The target is a transposase IS200-like domain-containing protein from bacteria.

Target sequence: MPGTYSQILLHIVYSTKHREPWITDDIAERLYSYIGGIVRAEGGSLYSIGGIEDHVHLYLRWKPGTAVSDLMRTVKARSSLWIHNTFPHMAAFAWQEGYSVFSVSKSQEDAVKRYIATQAEHHQKGDFKSELLRLLRAHGVEFEERYVFD

Starting nanobody, numbered sequentially like the target: QVQLVESGGGLVQAGGSLRLSCAASGRTSSLYTMGWFRQAPGKEREFVAAIRRSGGSTYYADSVKGRFTISRDNAKNTVYLQMNSLKPEDTAVYYCAASYWLLFLFIEELFNYWGQGTQVTVSS

This is the structural model for those sequences.
Amino acid sequence: MPGTYSQILLHIVYSTKHREPWITDDIAERLYSYIGGIVRAEGGSLYSIGGIEDHVHLYLRWKPGTAVSDLMRTVKARSSLWIHNTFPHMAAFAWQEGYSVFSVSKSQEDAVKRYIATQAEHHQKGDFKSELLRLLRAHGVEFEERYVFD
Amino acid sequence: QVQLVESGGGLVQAGGSLRLSCAASGRTSSLYTMGWFRQAPGKEREFVAAIRRSGGSTYYADSVKGRFTISRDNAKNTVYLQMNSLKPEDTAVYYCAASYWLLFLFIEELFNYWGQGTQVTVSS
């Protein structure tokens, strides 16, 4: 009698629209906690979330029966609405279109965890582009650098 | 960067109490998660307790729930671990740890900064 067994670990990265520095220190913890609630409500397990003012990193376990794109659409829609309702001065807030997602294999799990945990430099402004390029290369994702940030 | 300095360790009789402190200095404004791990001789480092920057969300290992209380003073950038009803099994080096990520899973790989540790010994 076969059963379905899976462990799907994902690292997801996405930014605010135009990389506007909306996620200031005074709202970040509340926003991150709210996103964690959305991930849990959609059947996932968020392990950690962080970032700086213009982008967010999610490290999570996901389920095989639902597309990652469905999760991210829900996260973006619900977190945008929550921001608009909670912070009147952020009516112009928006997320970028799209996101990057990377699977975490068992053979690379410790290296990816250490990479995520040691991103001390991500507090520096402007580092999102170089950070994303490093992640794309480390995971063997094909890309042309000139198109990554269109 | 961030430096973490623990204090308050020592020798205490079983059933007694001890309070650990961890003072953070440097770029501390984005430390969204701080906590305590411990390591007994010959064992892996294990999670004890964590607290978020807001101070309202606390997390405990099952082995210490009801006996240990973690708290935070953001004005002093200091985290405390109040340890009551201590048992010989609580004997370990206690490490303060911090992450600039909001953590939902408390494993050592997700913490960015570590103190040097303070010894806690519980005699029977």

All structures and binding outcomes here are computed predictions, not measurements.

## Round 1: W101I and F104V

Is W101I with F104V predicted to at least match the starting binder, our first baseline? No, it falls far short, with no reliable pose. In the binder's CDR3, Trp101 lies against target Ser48, Ile49, Gly50, His57 and Ile116, while Phe104 covers target Gly36, Leu46, Tyr47 and Ile49. Smaller, branched side chains may fit poorly here, though neither change is isolated.

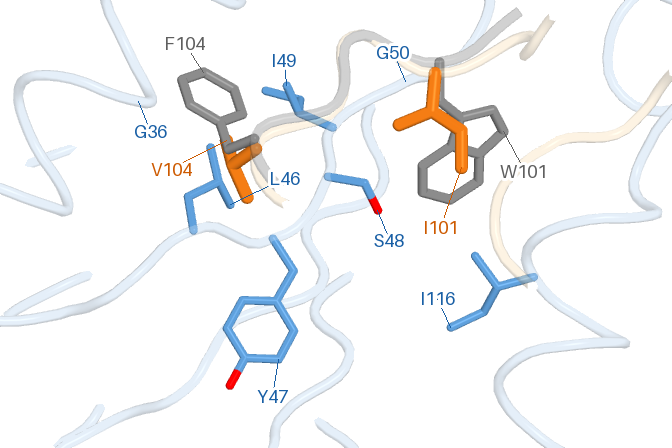
W101I and F104V overlaid on the earlier pose near target Leu46 to Gly50, with old side chains gray, new ones orange and target residues blue. Dashes in these pictures mark polar contacts in a single prediction; only those that persist from model to model count as bonds in the text.

## Round 2: R53M and L102V

Are R53M and L102V expected to increase affinity? No, a large decrease is expected, and no dependable pose emerges. Methionine cannot replace the salt bridges from CDR2's Arg53 to target Asp25 and Glu29. Valine shortens binder Leu102, which rests on target Glu29, Tyr32, Ser33 and Ile49. Either loss could matter.

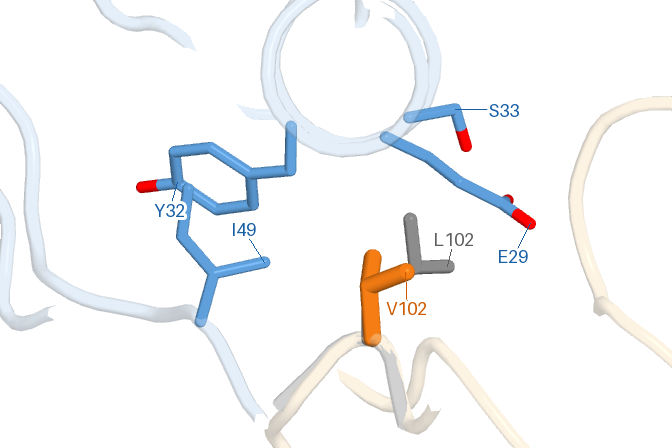
L102V beside target Glu29, Tyr32, Ser33 and Ile49.

## Round 3: L102Y

What does L102Y do to predicted affinity? It leaves it about the same, so the baseline stays. The tyrosine keeps the backbone hydrogen bond to target Ile49 and trades packing on that residue for a hydrogen bond to target Ser33. The site appears to tolerate a ring.

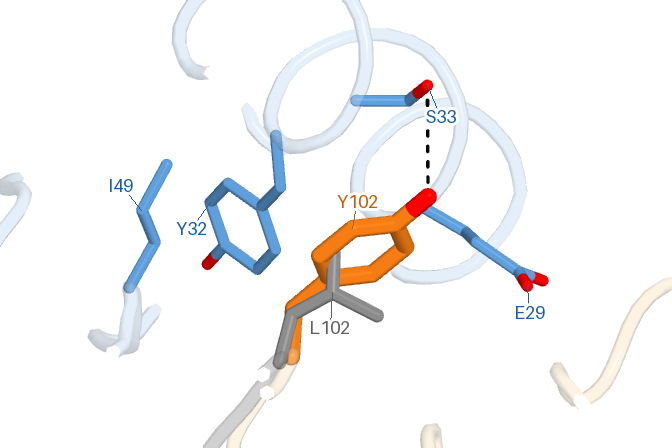
L102Y with target Glu29, Tyr32, Ser33 and Ile49.

## Round 4: R53V and L102Y

Is modelled binding diminished by R53V with L102Y? Yes, greatly, and the pose becomes uncertain. Since L102Y alone is neutral, this points to binder Arg53, whose positive charge suits the target's acidic Asp25 and Glu29.

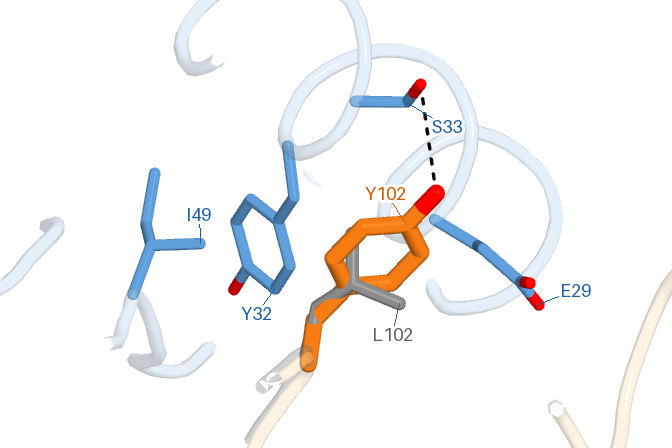
L102Y near target Glu29, Tyr32, Ser33 and Ile49.

## Round 5: Y113L

Does the Y113L variant lose predicted affinity? No, it gains affinity and becomes the baseline. Neither residue at this CDR3 position touches the target steadily, so the contacts do not explain the gain.

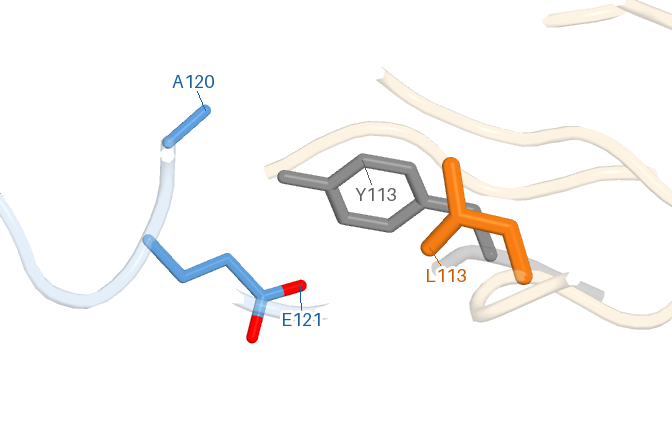
Y113L with target Ala120 and Glu121.

## Round 6: L102I and I107T

Does computed binding rise after L102I and I107T? No, it falls sharply. Binder Ile102 no longer reaches target Ser33, and binder Phe104 loses target Gly36 and Ile49. In CDR3, Thr107 replaces packing on target Lys113 with a hydrogen bond. Branching near the backbone at 102 may unsettle the loop, but the changes are not separated.

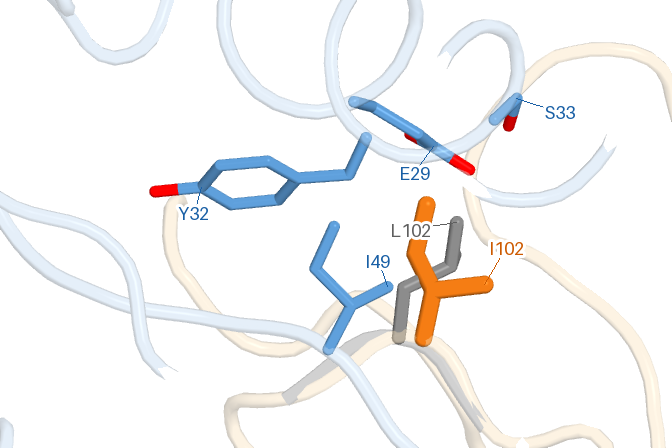
L102I beside target Glu29, Tyr32, Ser33 and Ile49.

## Round 7: R52W and I107T

Does R52W with I107T match the baseline in predicted binding? Yes, it surpasses it, and both changes are kept. CDR2's Arg52 only grazes target Glu29 and Ser33, whereas tryptophan lays a broad ring against them. Binder Thr107 has no steady contact here. The new packing plausibly helps, and threonine's presence in this variant casts more suspicion on L102I in round 6.

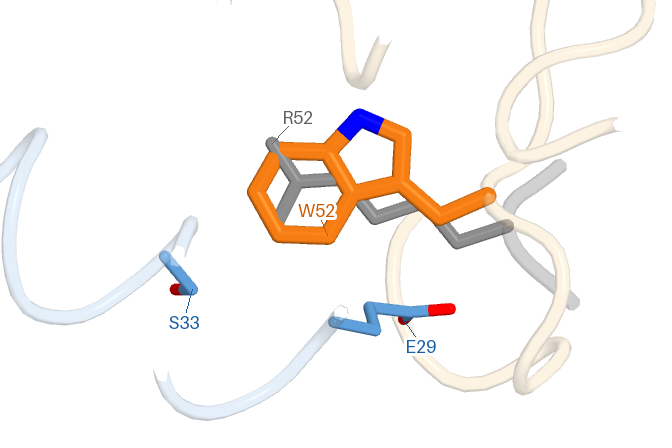
R52W with target Glu29 and Ser33.

## Round 8: L102P and F104T

Should we expect L102P and F104T to increase affinity? No, a steep drop is expected, without a trustworthy pose. Binder Leu102 and Phe104 form backbone hydrogen bonds with Ile49 and Tyr47 of a target strand. Proline has no amide hydrogen and constrains the backbone, while threonine gives up the aromatic surface. Either could disrupt this pairing.

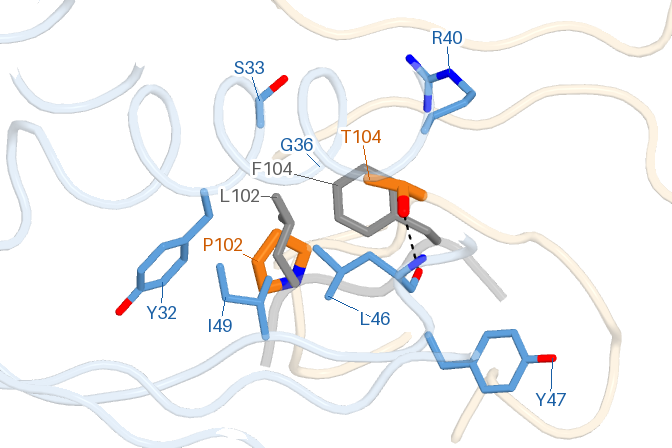
L102P and F104T near target Tyr32, Ser33, Gly36, Leu46, Tyr47 and Ile49.

## Round 9: W101Q and L110F

How do W101Q and L110F affect predicted affinity? They raise it, and both enter the baseline. Binder Gln101 keeps contact with target Ile49, Gly50 and Ile116 but gives up Ser48 and His57. In CDR3, Leu110 packs only on target Tyr59, while phenylalanine also reaches Ser48 and Lys113. Binder Thr107 now hydrogen-bonds to that lysine. The wider reach at 110 may help, though the credit cannot be divided.

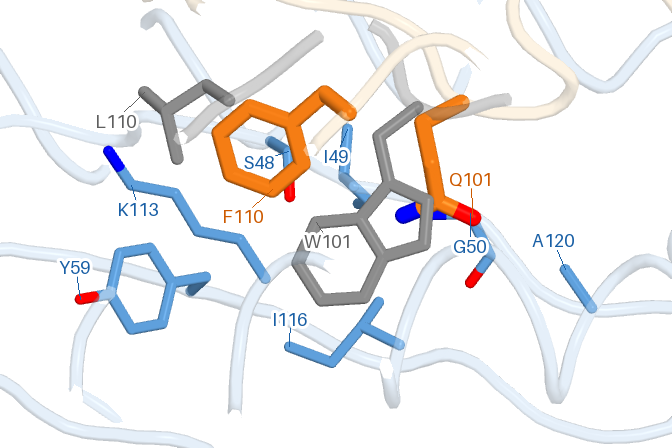
W101Q and L110F among target Ser48, Ile49, Gly50, Tyr59, Lys113 and Ile116.

## Round 10: L102F and F104A

Do L102F and F104A diminish modelled binding? Yes, severely. The backbone bonds survive, but binder Phe102 loses target Ser33, and Ala104 retains packing only on target Leu46, losing Gly36 and Tyr47. Because a ring is tolerated at 102 in round 3, removing the ring at 104 is the likelier cause.

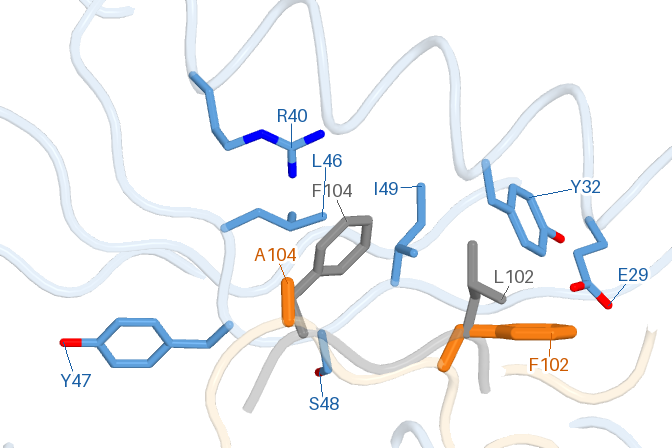
L102F and F104A beside target Glu29, Tyr32, Leu46, Tyr47 and Ile49.

## Round 11: Q101Y

Does Q101Y cost the binder predicted affinity? Yes, affinity is lost. Tyrosine keeps glutamine's packing, adds target His57 and Ala120, and hydrogen-bonds to the backbone of target Ile116. These added contacts do not explain the decline, though a rigid ring may fit less comfortably here.

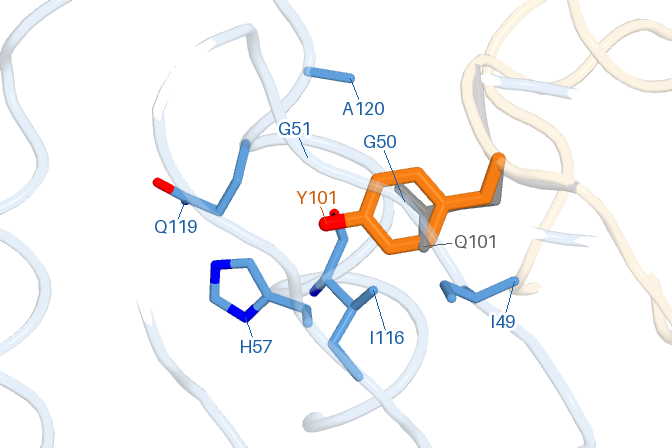
Q101Y with target Ile49, Gly50, His57, Ile116 and Ala120.

## Round 12: W52H and F110M

Does computed binding rise with W52H and F110M? No, it falls. Binder His52 loses tryptophan's packing on target Ser33 and merely brushes Glu29. Binder Met110 keeps target Lys113 but loses Ser48 and Tyr59. Both changes remove aromatic surface, and either may be responsible.

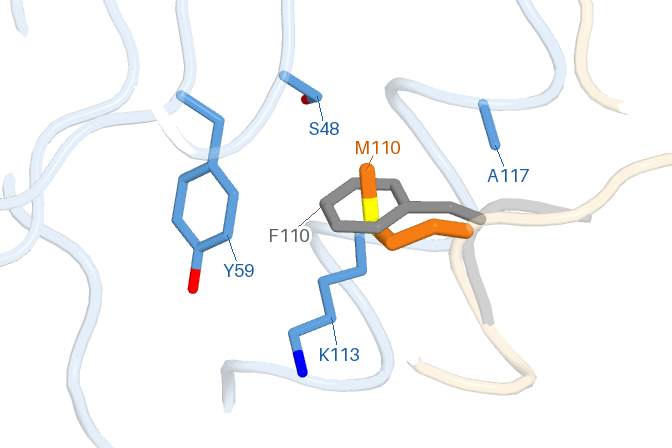
F110M near target Ser48, Tyr59 and Lys113.

## Round 13: Y32F and F110L

Is Y32F with F110L predicted to be at least as good as the baseline? No, it falls short. In CDR1, Phe32 still packs on target Ala28, Glu29 and Tyr32, but lacks the hydroxyl for a hydrogen bond to target Asp25. Binder Leu110 loses target Tyr59. Both losses are plausible causes.

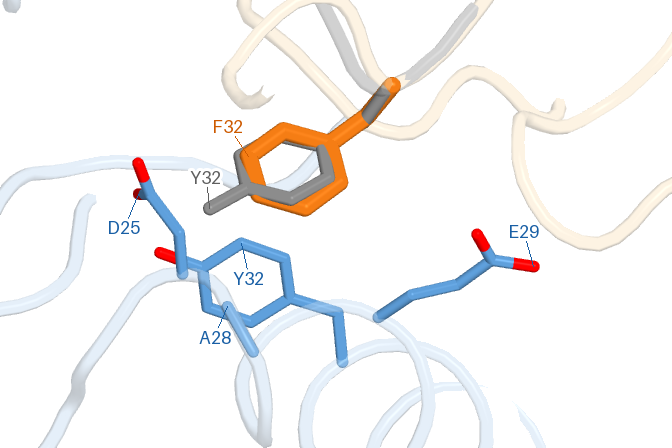
Binder Y32F with target Asp25, Ala28, Glu29 and Tyr32.

## Round 14: Q101Y and N112H

Is an increase in affinity expected from Q101Y and N112H? No, a decrease is expected. Binder Tyr101 picks up target Ser48 and Tyr59 but leaves Ile116. In CDR3, His112 packs on target Ile116, giving up asparagine's hydrogen bond to the backbone of target Ala117. Q101Y is already unfavorable alone, so the effect of N112H is unclear.

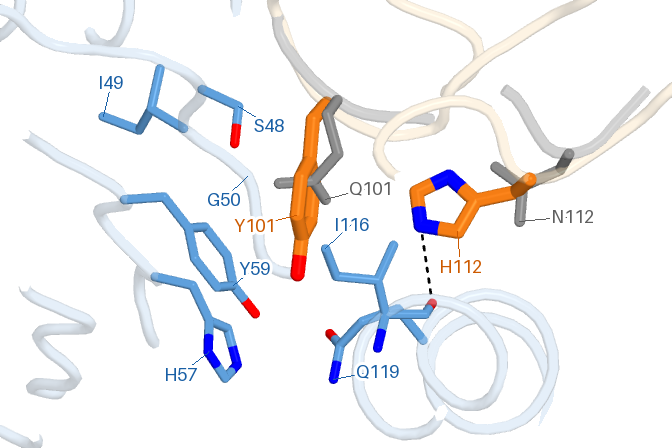
Q101Y and N112H among target Ser48, Ile49, Gly50, Tyr59 and Ile116.

## Round 15: Q101T

What happens to predicted affinity with Q101T? It barely moves, and the baseline keeps glutamine. Threonine still packs on target Ile49 and Gly50, exchanging contact with Ile116 for a hydrogen bond to Ser48. A modest polar side chain seems sufficient here.

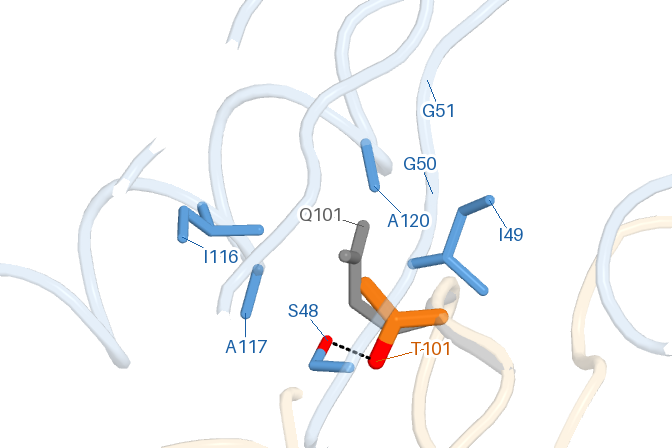
Q101T beside target Ser48, Ile49, Gly50 and Ile116.

## Round 16: Y32T

Is modelled binding diminished in the Y32T variant? Yes, heavily. Binder Tyr32 hydrogen-bonds to target Asp25 and packs on target Ala28, Glu29 and Tyr32, whereas threonine hardly reaches Glu29. A hydroxyl on so short a side chain apparently cannot do the same work.

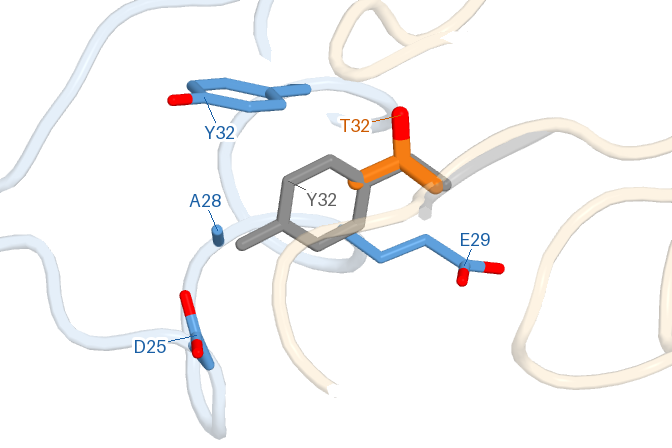
Binder Y32T near target Asp25, Ala28, Glu29 and Tyr32.

## Round 17: S54H

Does the S54H variant lose predicted affinity? Yes, it does. In CDR2, histidine keeps the backbone hydrogen bond to target Glu29 but replaces serine's side-chain bond with packing. Neighboring Arg53 also loses its salt bridge to Glu29 and its bond to the backbone of target Asp25. The larger residue probably disturbs this polar network.

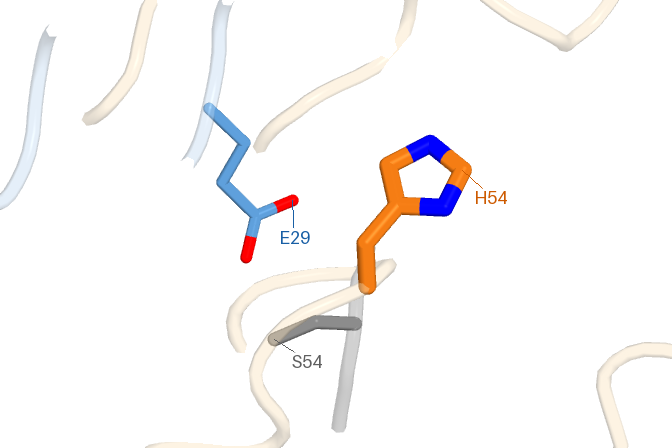
S54H with target Glu29.

## What the predictions favor

The best design is the baseline from round 9, carrying R52W, W101Q, I107T, L110F and Y113L. It is predicted to bind far better than the start, with a confidently modelled interface.

Final sequence: QVQLVESGGGLVQAGGSLRLSCAASGRTSSLYTMGWFRQAPGKEREFVAAIWRSGGSTYYADSVKGRFTISRDNAKNTVYLQMNSLKPEDTAVYYCAASYQLLFLFTEEFFNLWGQGTQVTVSS

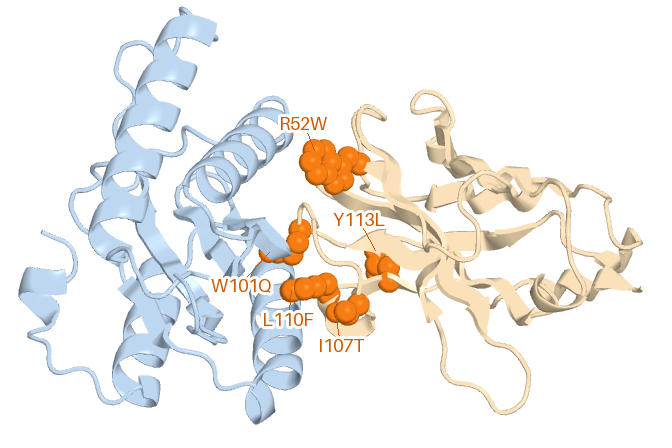
The final complex, with the target pale blue, the binder pale orange and side chains that differ from the start as orange spheres.

The predictions favor a CDR3 whose backbone, at 102, 104 and 105, pairs with the target strand at Tyr47 and Ile49. Binder position 102 accepts leucine or tyrosine, and 104 appears to need its phenylalanine. Variants with valine, isoleucine or proline at 102, or smaller residues at 104, all fare much worse, although each carries a second change.

Around target Asp25 and Glu29, the predictions favor binder Tyr32 for its ring and hydroxyl, Arg53 for its charge, and Ser54 as a small hydrogen-bonding partner. Avoid shortening 32, putting an uncharged hydrophobic residue at 53, or placing histidine at 54.

Elsewhere on the binder, the models prefer glutamine or threonine to tyrosine at 101. With less certainty, because they come from paired changes, they favor tryptophan at 52 against target Ser33 and phenylalanine at 110 across target Ser48, Tyr59 and Lys113. Leucine at binder 113 is also favored, despite making no steady contact with the target.